Designing a minibinder for a DUF2383 domain protein

The binder covers a largely helical surface of a DUF2383 domain-containing protein from Bacteroidota. Aromatic and aliphatic side chains fill the middle of this patch, with charged residues and loops around its rim.

Target sequence: MKIKSEEILKGLISVFKINEYRIEVYGKLINMVHSPELQPYFKSQVDESETIIKELNPLMGLLENAESPLHFEDAKMNQSQFYFGMARASKNPRTVMVSCQFGDEYLVKMYKKMLEVLEIKALPYLREILIKHLQNLQTSFKKIESTILENIPNLRIN

Starting binder, 63 residues in three helices: MEDFEDYKGLSPEEQLKLFKKDFEKILEEMKKEGKISDEQVKEFKKQLDDFIKKVEEKRKKKK

Structure prediction before any mutation:
Amino acid sequence: MKIKSEEILKGLISVFKINEYRIEVYGKLINMVHSPELQPYFKSQVDESETIIKELNPLMGLLENAESPLHFEDAKMNQSQFYFGMARASKNPRTVMVSCQFGDEYLVKMYKKMLEVLEIKALPYLREILIKHLQNLQTSFKKIESTILENIPNLRIN
Amino acid sequence: MEDFEDYKGLSPEEQLKLFKKDFEKILEEMKKEGKISDEQVKEFKKQLDDFIKKVEEKRKKKK
């Protein structure tokens, strides 16, 4: 089975940008939402995205040295990018929080798709980074989902 | 700011209904701007509907 380098490159650029947006919007939620149960979750999501950006950065530097790393343009916005863009633009805490959740659901799908394309022996460092974040996203979601559902109708706002 | 103040004083059920309306309005605006397709709006509205159902089910089971 062969690696499709263009698909992986496009996926990496998207994941990197989405994680930058995640830091911004979860950071925004820390300031918008007054909930002792949700605060640790928001902070953990900032920390997770900061970590993966640091881990991906050396790989992105190699890609920037490639001939045309910035020629990838999605004519159609992927669903994760859309939702994090919506979260970035919104001043409504409910909209920001739900958009982040929906964006993360699609981010999980993106990680799964990239891992399907990556062969085990090819780029094992990248594979390890993606698996780690995928597992953390899914674990965090399972722990917090019920709390999010309870908070939406009566969200406490700072 | 206006979205935030519009929620003030509403019951939890009314706040949920207003949130759904506001979220759907944003989706329609993004479609008009060409940022998402008709098919994506249908997908995202279904996702929102499923989420709202989960919220409503959680409220019915509240201790």

The structures and binding outcomes here all come from computation, and none has been measured. Each variant is built on the best design so far and compared with it.

1. How does Q47D/K58R change affinity for the target? Prediction: probably lowers it greatly. In helix 3, D47 keeps the hydrogen bond to target Y83 but trades the one to E105 for Y106. R58 holds the salt bridge to target E150 and loses the hydrogen bond to S146. These modest shifts do not readily explain so large a drop.

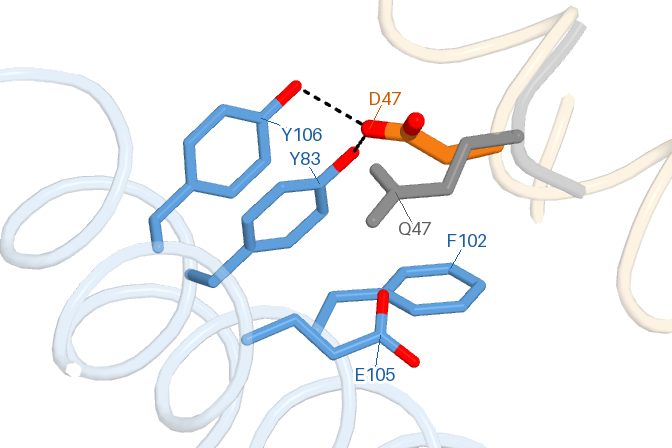
Q47D beside target Y83, F102, E105 and Y106, with the old side chain gray, the new one orange and target residues blue. Throughout, dashed lines are the polar contacts of just the one model drawn; the text goes by what most predictions agree on, which may be fewer bonds.

2. Tighter or looser binding after E2D/K58R? Prediction: neither, really. D2, near the binder's N-terminus, only grazes target K91. R58 again pairs with target E150, so either positive side chain seems to serve. The starting design stays.

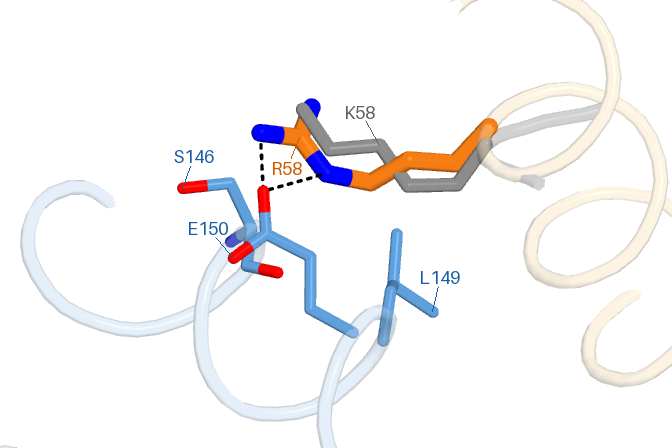
K58R with target S146, L149 and E150.

3. What is the effect of D3N/F23V/K35Q/L48P on binding? Prediction: strongly negative. No reliable complex emerges. Binder F23, in helix 2, had rested against target Y83, M86, T95, V98 and F102, a span valine can hardly cover. Proline may also disrupt helix 3, so the cause cannot be narrowed to one change.

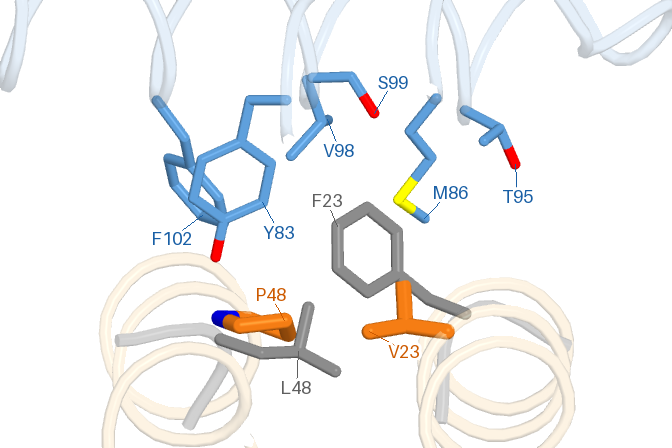
F23V and L48P, overlaid on the earlier pose, near target Y83, M86, V98 and F102.

4. Does D22Y/F23K improve recognition of the target? Prediction: no, recognition becomes far worse. The binder has no well-defined placement. D22 had only brushed target N92, whereas K23 puts a charge where a ring met hydrophobic surface, making it the likelier cause.

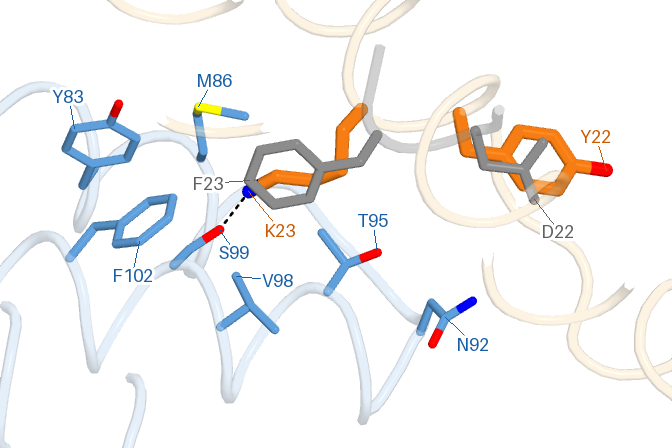
F23K and D22Y near target Y83, M86, N92 and F102.

5. How would a binder carrying Q15M/F19R/F44M/L48I fare? Prediction: likely far worse than the best design so far. Its docking is too uncertain to read. The changes remove the group that hydrogen-bonded to target R94 and the rings that lay on target V98 and F82. R19 could also be repelled by target R94.

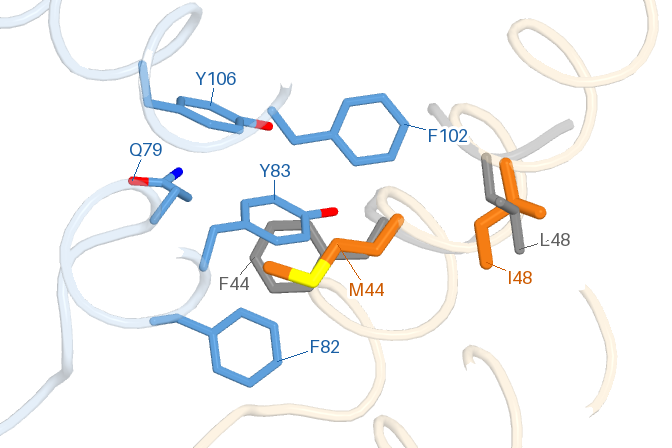
F44M and L48I, overlaid on the earlier pose, near target F82, Y83 and F102.

6. Does P12T/F19L/M30F/Q47F sacrifice binding strength? Prediction: yes, a great deal. The model settles on no dependable arrangement. Leucine offers less surface than binder F19 did to target R94, T95 and V98, and F47 cannot hydrogen-bond to target Y83 as glutamine did. Either could matter, as could the accompanying changes.

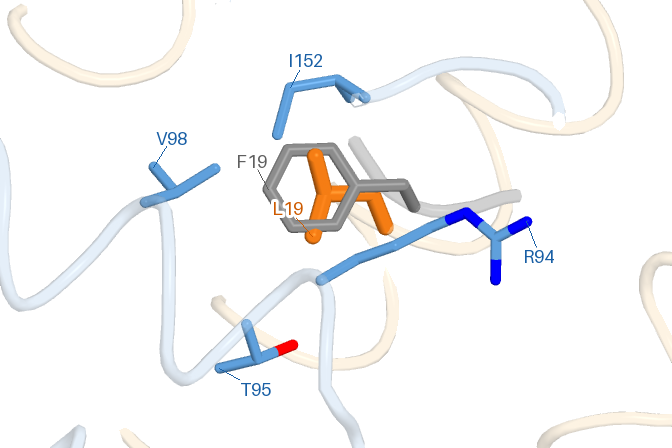
F19L among target R94, T95, V98 and I152.

7. How does Q15Y/I36D/E43L/K58L change affinity? Prediction: probably lowers it. The binder shifts, and Y15 keeps a hydrogen bond to target R94 while adding one to the I152 backbone. However, D36 in the binder's loop largely leaves target F82, L43 loses the hydrogen bond to Y106, and L58 cannot pair with E150. These losses plausibly outweigh the gain.

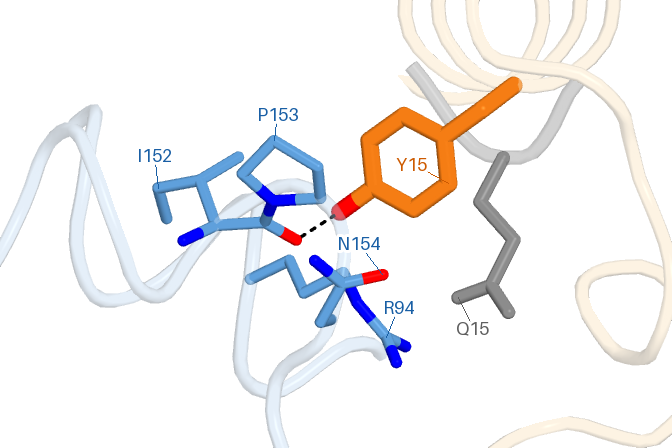
Q15Y with target R94, I152, P153 and N154.

8. Tighter or looser binding after L16Q/Q40R? Prediction: much looser. No convincing complex forms, although binder L16 only skimmed target I152 and Q40 had no stable partner. The old contacts offer little explanation, though a polar residue at 16 might unsettle the binder's own packing.

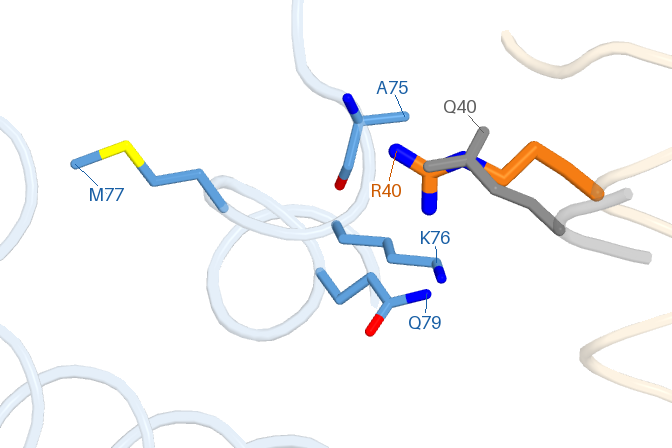
Q40R near target A75, K76, M77 and Q79.

9. What is the effect of Y7Q/Q47V on binding? Prediction: strongly negative. In helix 1, Y7 had hydrogen-bonded to target N92 and lain against R94, and Q7 does neither. V47 still touches target F102 but has no polar group for Y83 or E105. Losing anchors at two separate sites probably accounts for the drop.

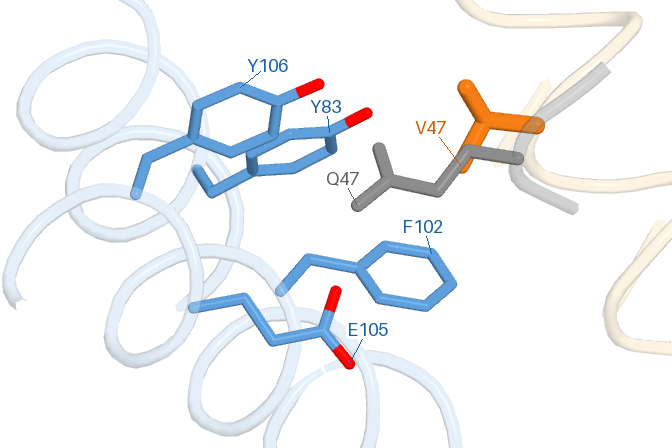
Q47V with target Y83, F102, E105 and Y106.

10. Does E43I/F44A/Q47D/V55A improve recognition of the target? Prediction: yes, recognition improves. A44 still meets target F82 and Y83, while D47 hydrogen-bonds to Y83 and Y106. I43 makes only light contact, A55 stays on target L149, and binder Q15 gains hydrogen bonds to target N154.

Q47D also appeared in variant 1, so its surroundings may matter: removing the nearby E43 charge and F44 bulk could make aspartate easier to accommodate. All four changes carry forward in the new best design so far.

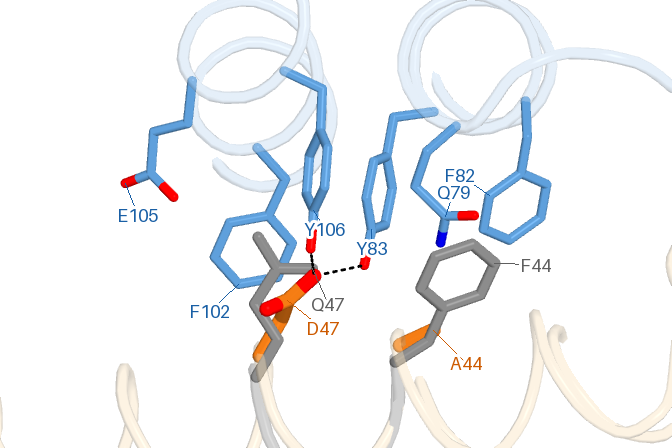
Q47D and F44A with target F82, Y83, F102 and Y106.

11. How would a binder carrying F23L/I26G/L27A/K58G fare? Prediction: likely worse than the best design so far. L23 keeps target M86 but no longer reaches T95 or F102. G26 scarcely meets M86, A27 retains only F82, and G58 gives up the salt bridge to E150. Glycine also tends to destabilize helices, which may add to the cost.

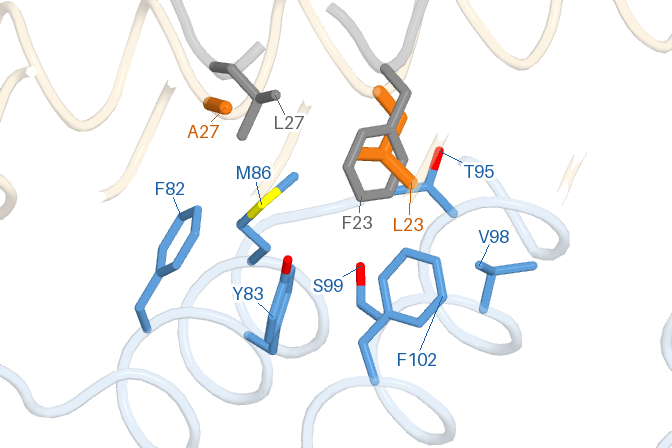
F23L and L27A near target F82, M86, T95 and F102.

12. Does F4E/L27A sacrifice binding strength? Prediction: no, strength improves. In helix 1, E4 gives up the ring's contact with target P93 but forms a salt bridge with R94, a natural partner for an acid. A27 touches target F82 and M86 just as leucine did, and binder Y7 and D22 gain hydrogen bonds to target N92. The charge pair is an appealing explanation, though neither change is tested alone. Both carry forward in the new best design so far.

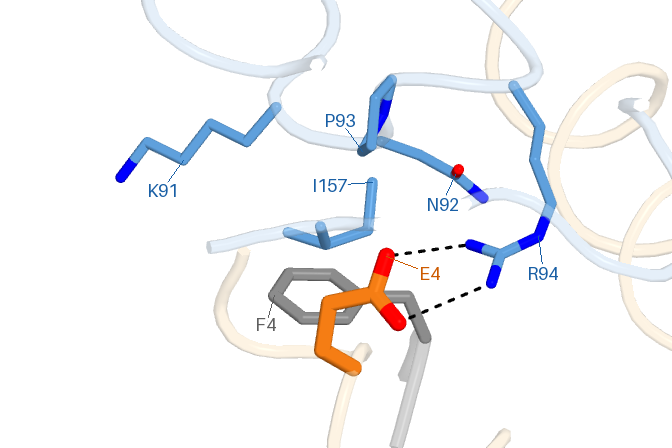
F4E beside target P93, R94 and I157.

13. How does M30F/K58R change affinity? Prediction: probably leaves it unchanged. F30 covers the same target M77, F82, G85 and M86 as methionine and extends to A89. R58 lies against target S146 and L149 but loses the E150 salt bridge. The effects may be small or may cancel, and neither change is kept.

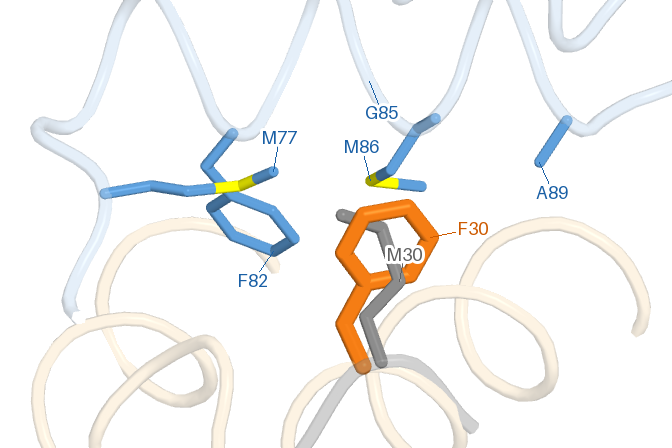
M30F with target M77, F82, G85, M86 and A89.

14. Tighter or looser binding after P12T/F19L/A44F/D47F? Prediction: much looser. L19 loses target V98 and I152, and F47 forfeits the hydrogen bonds to Y83 and Y106. T12 rests on target P153, and F44 spreads onto M86 and F102. Added hydrophobic contact apparently cannot make up for what is lost.

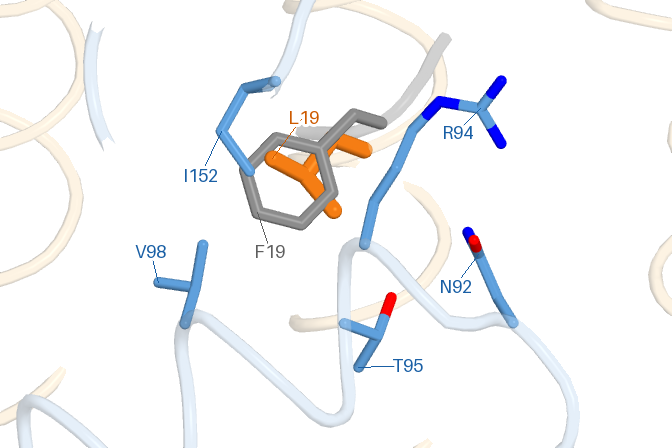
F19L near target R94, T95, V98 and I152.

15. What is the effect of Y7Q/I36M/Q40Y/D47F on binding? Prediction: negative. M36 preserves the contacts with target M77 and F82, and Y40 still bonds to the M77 backbone, though no longer to Q79. Q7 loses target N92, F47 cannot hydrogen-bond to the target tyrosines, and binder E4 parts from target R94. As in variant 9, weakened polar anchoring is a plausible cause.

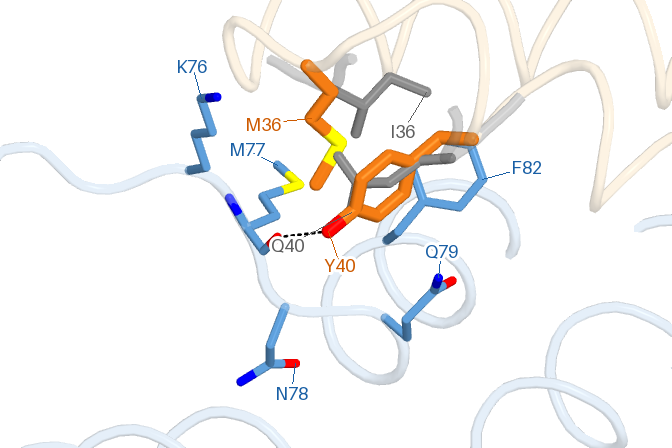
Q40Y and I36M with target M77, Q79 and F82.

16. Does F23L/F51M improve recognition of the target? Prediction: no, recognition becomes far worse. L23 retreats from target Y83 and F102, keeping M86. In helix 3, M51 retains most of the ring's partners but loses target I148. The hydrophobic center seems to need broad, rigid side chains, though the two changes cannot be separated.

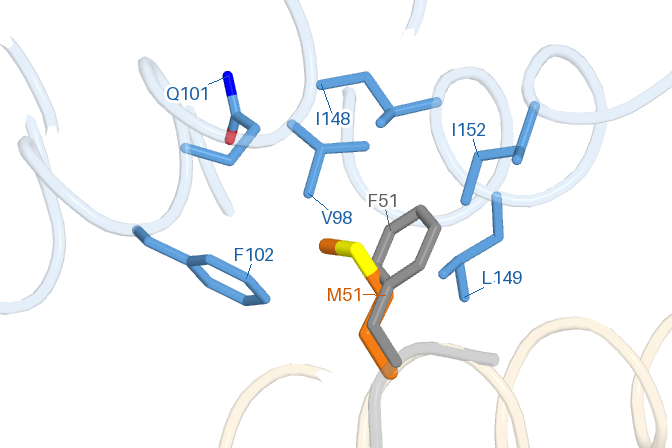
F51M among target V98, F102, I148, L149 and I152.

17. How would a binder carrying Q15T/L48I fare? Prediction: likely on par with the best design so far. T15 drops the hydrogen bond to the target P153 backbone but touches R94 and P153, while I48 sits more firmly on F102. Both positions appear to tolerate modest changes, and neither change is kept.

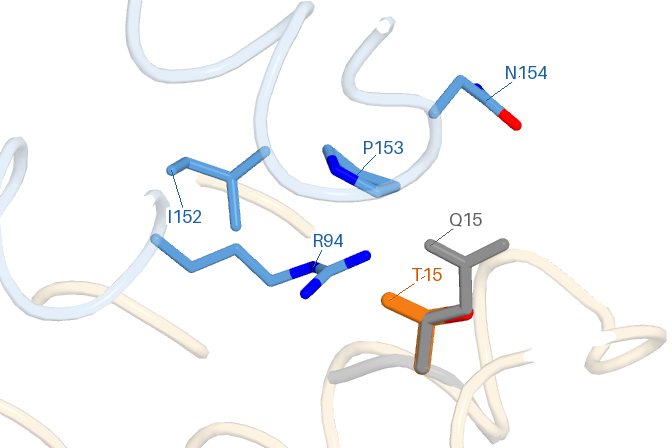
Q15T with target R94, I152, P153 and N154.

18. Does A27L/A44F sacrifice binding strength? Prediction: yes, strength is sacrificed. Both starting residues return. F44 adds target Q79, but L27, despite its size, loses F82 and hardly meets M86. Binder Y7 and D22 also let go of target N92. The alanines, as a pair, may let the helices seat better around target F82.

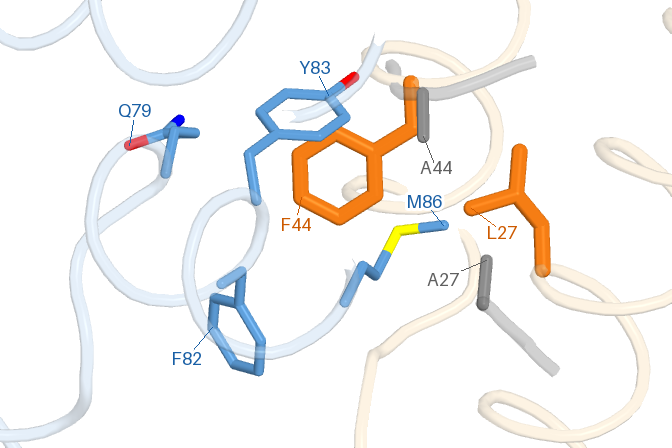
A44F and A27L with target Q79, F82, Y83 and M86.

19. How does E4W/K58S change affinity? Prediction: probably lowers it. W4 rests on target P93 but cannot form the salt bridge with R94. S58 is too short and uncharged to replace lysine's bonds to target S146 and E150. Losing charge pairs at the rim is the likely cost.

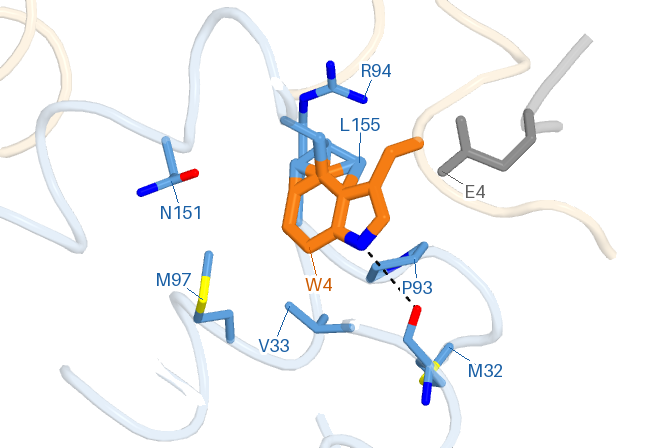
E4W near target P93 and R94, with the old binder overlaid on the new pose.

The best design overall is variant 12, which carries F4E/L27A/E43I/F44A/Q47D/V55A and is predicted to bind better than the starting design.

Final sequence: MEDEEDYKGLSPEEQLKLFKKDFEKIAEEMKKEGKISDEQVKIAKKDLDDFIKKAEEKRKKKK

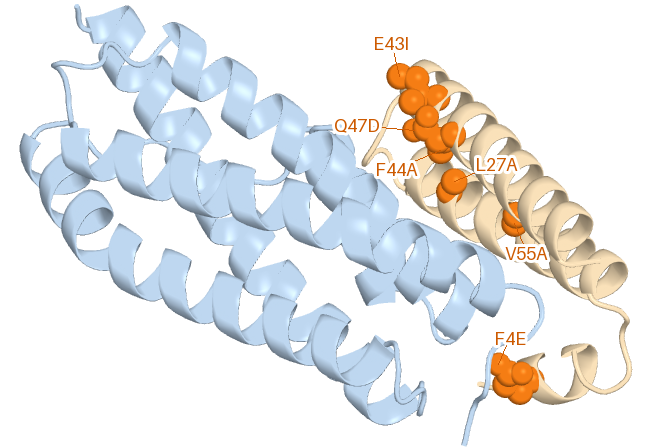
The final complex, with the target pale blue, the binder pale orange and the side chains that differ from the start shown as orange spheres.

For this target, the predictions favor an aromatic center. Binder F19, F23 and F51 cover the surface formed by target Y83, M86, V98, F102 and I152, and every variant replacing one of them is predicted to bind worse, though always alongside other changes. Around target F82, they favor small residues at binder positions 27 and 44, with hydrophobic side chains at 30 and 36.

Around that center, they favor matched polar partners: binder E4 for target R94, Y7 for N92, and D47 for Y83 and Y106, the last in company with I43, A44 and A55. Binder K54 and K58 complement target E145 and E150, with arginine tolerated at 58. The predictions argue against shrinking or charging the central rings, restoring bulk at 27 and 44 together, putting a purely hydrophobic residue at 47, removing the rim's charge pairs, and introducing proline or glycine into the helices.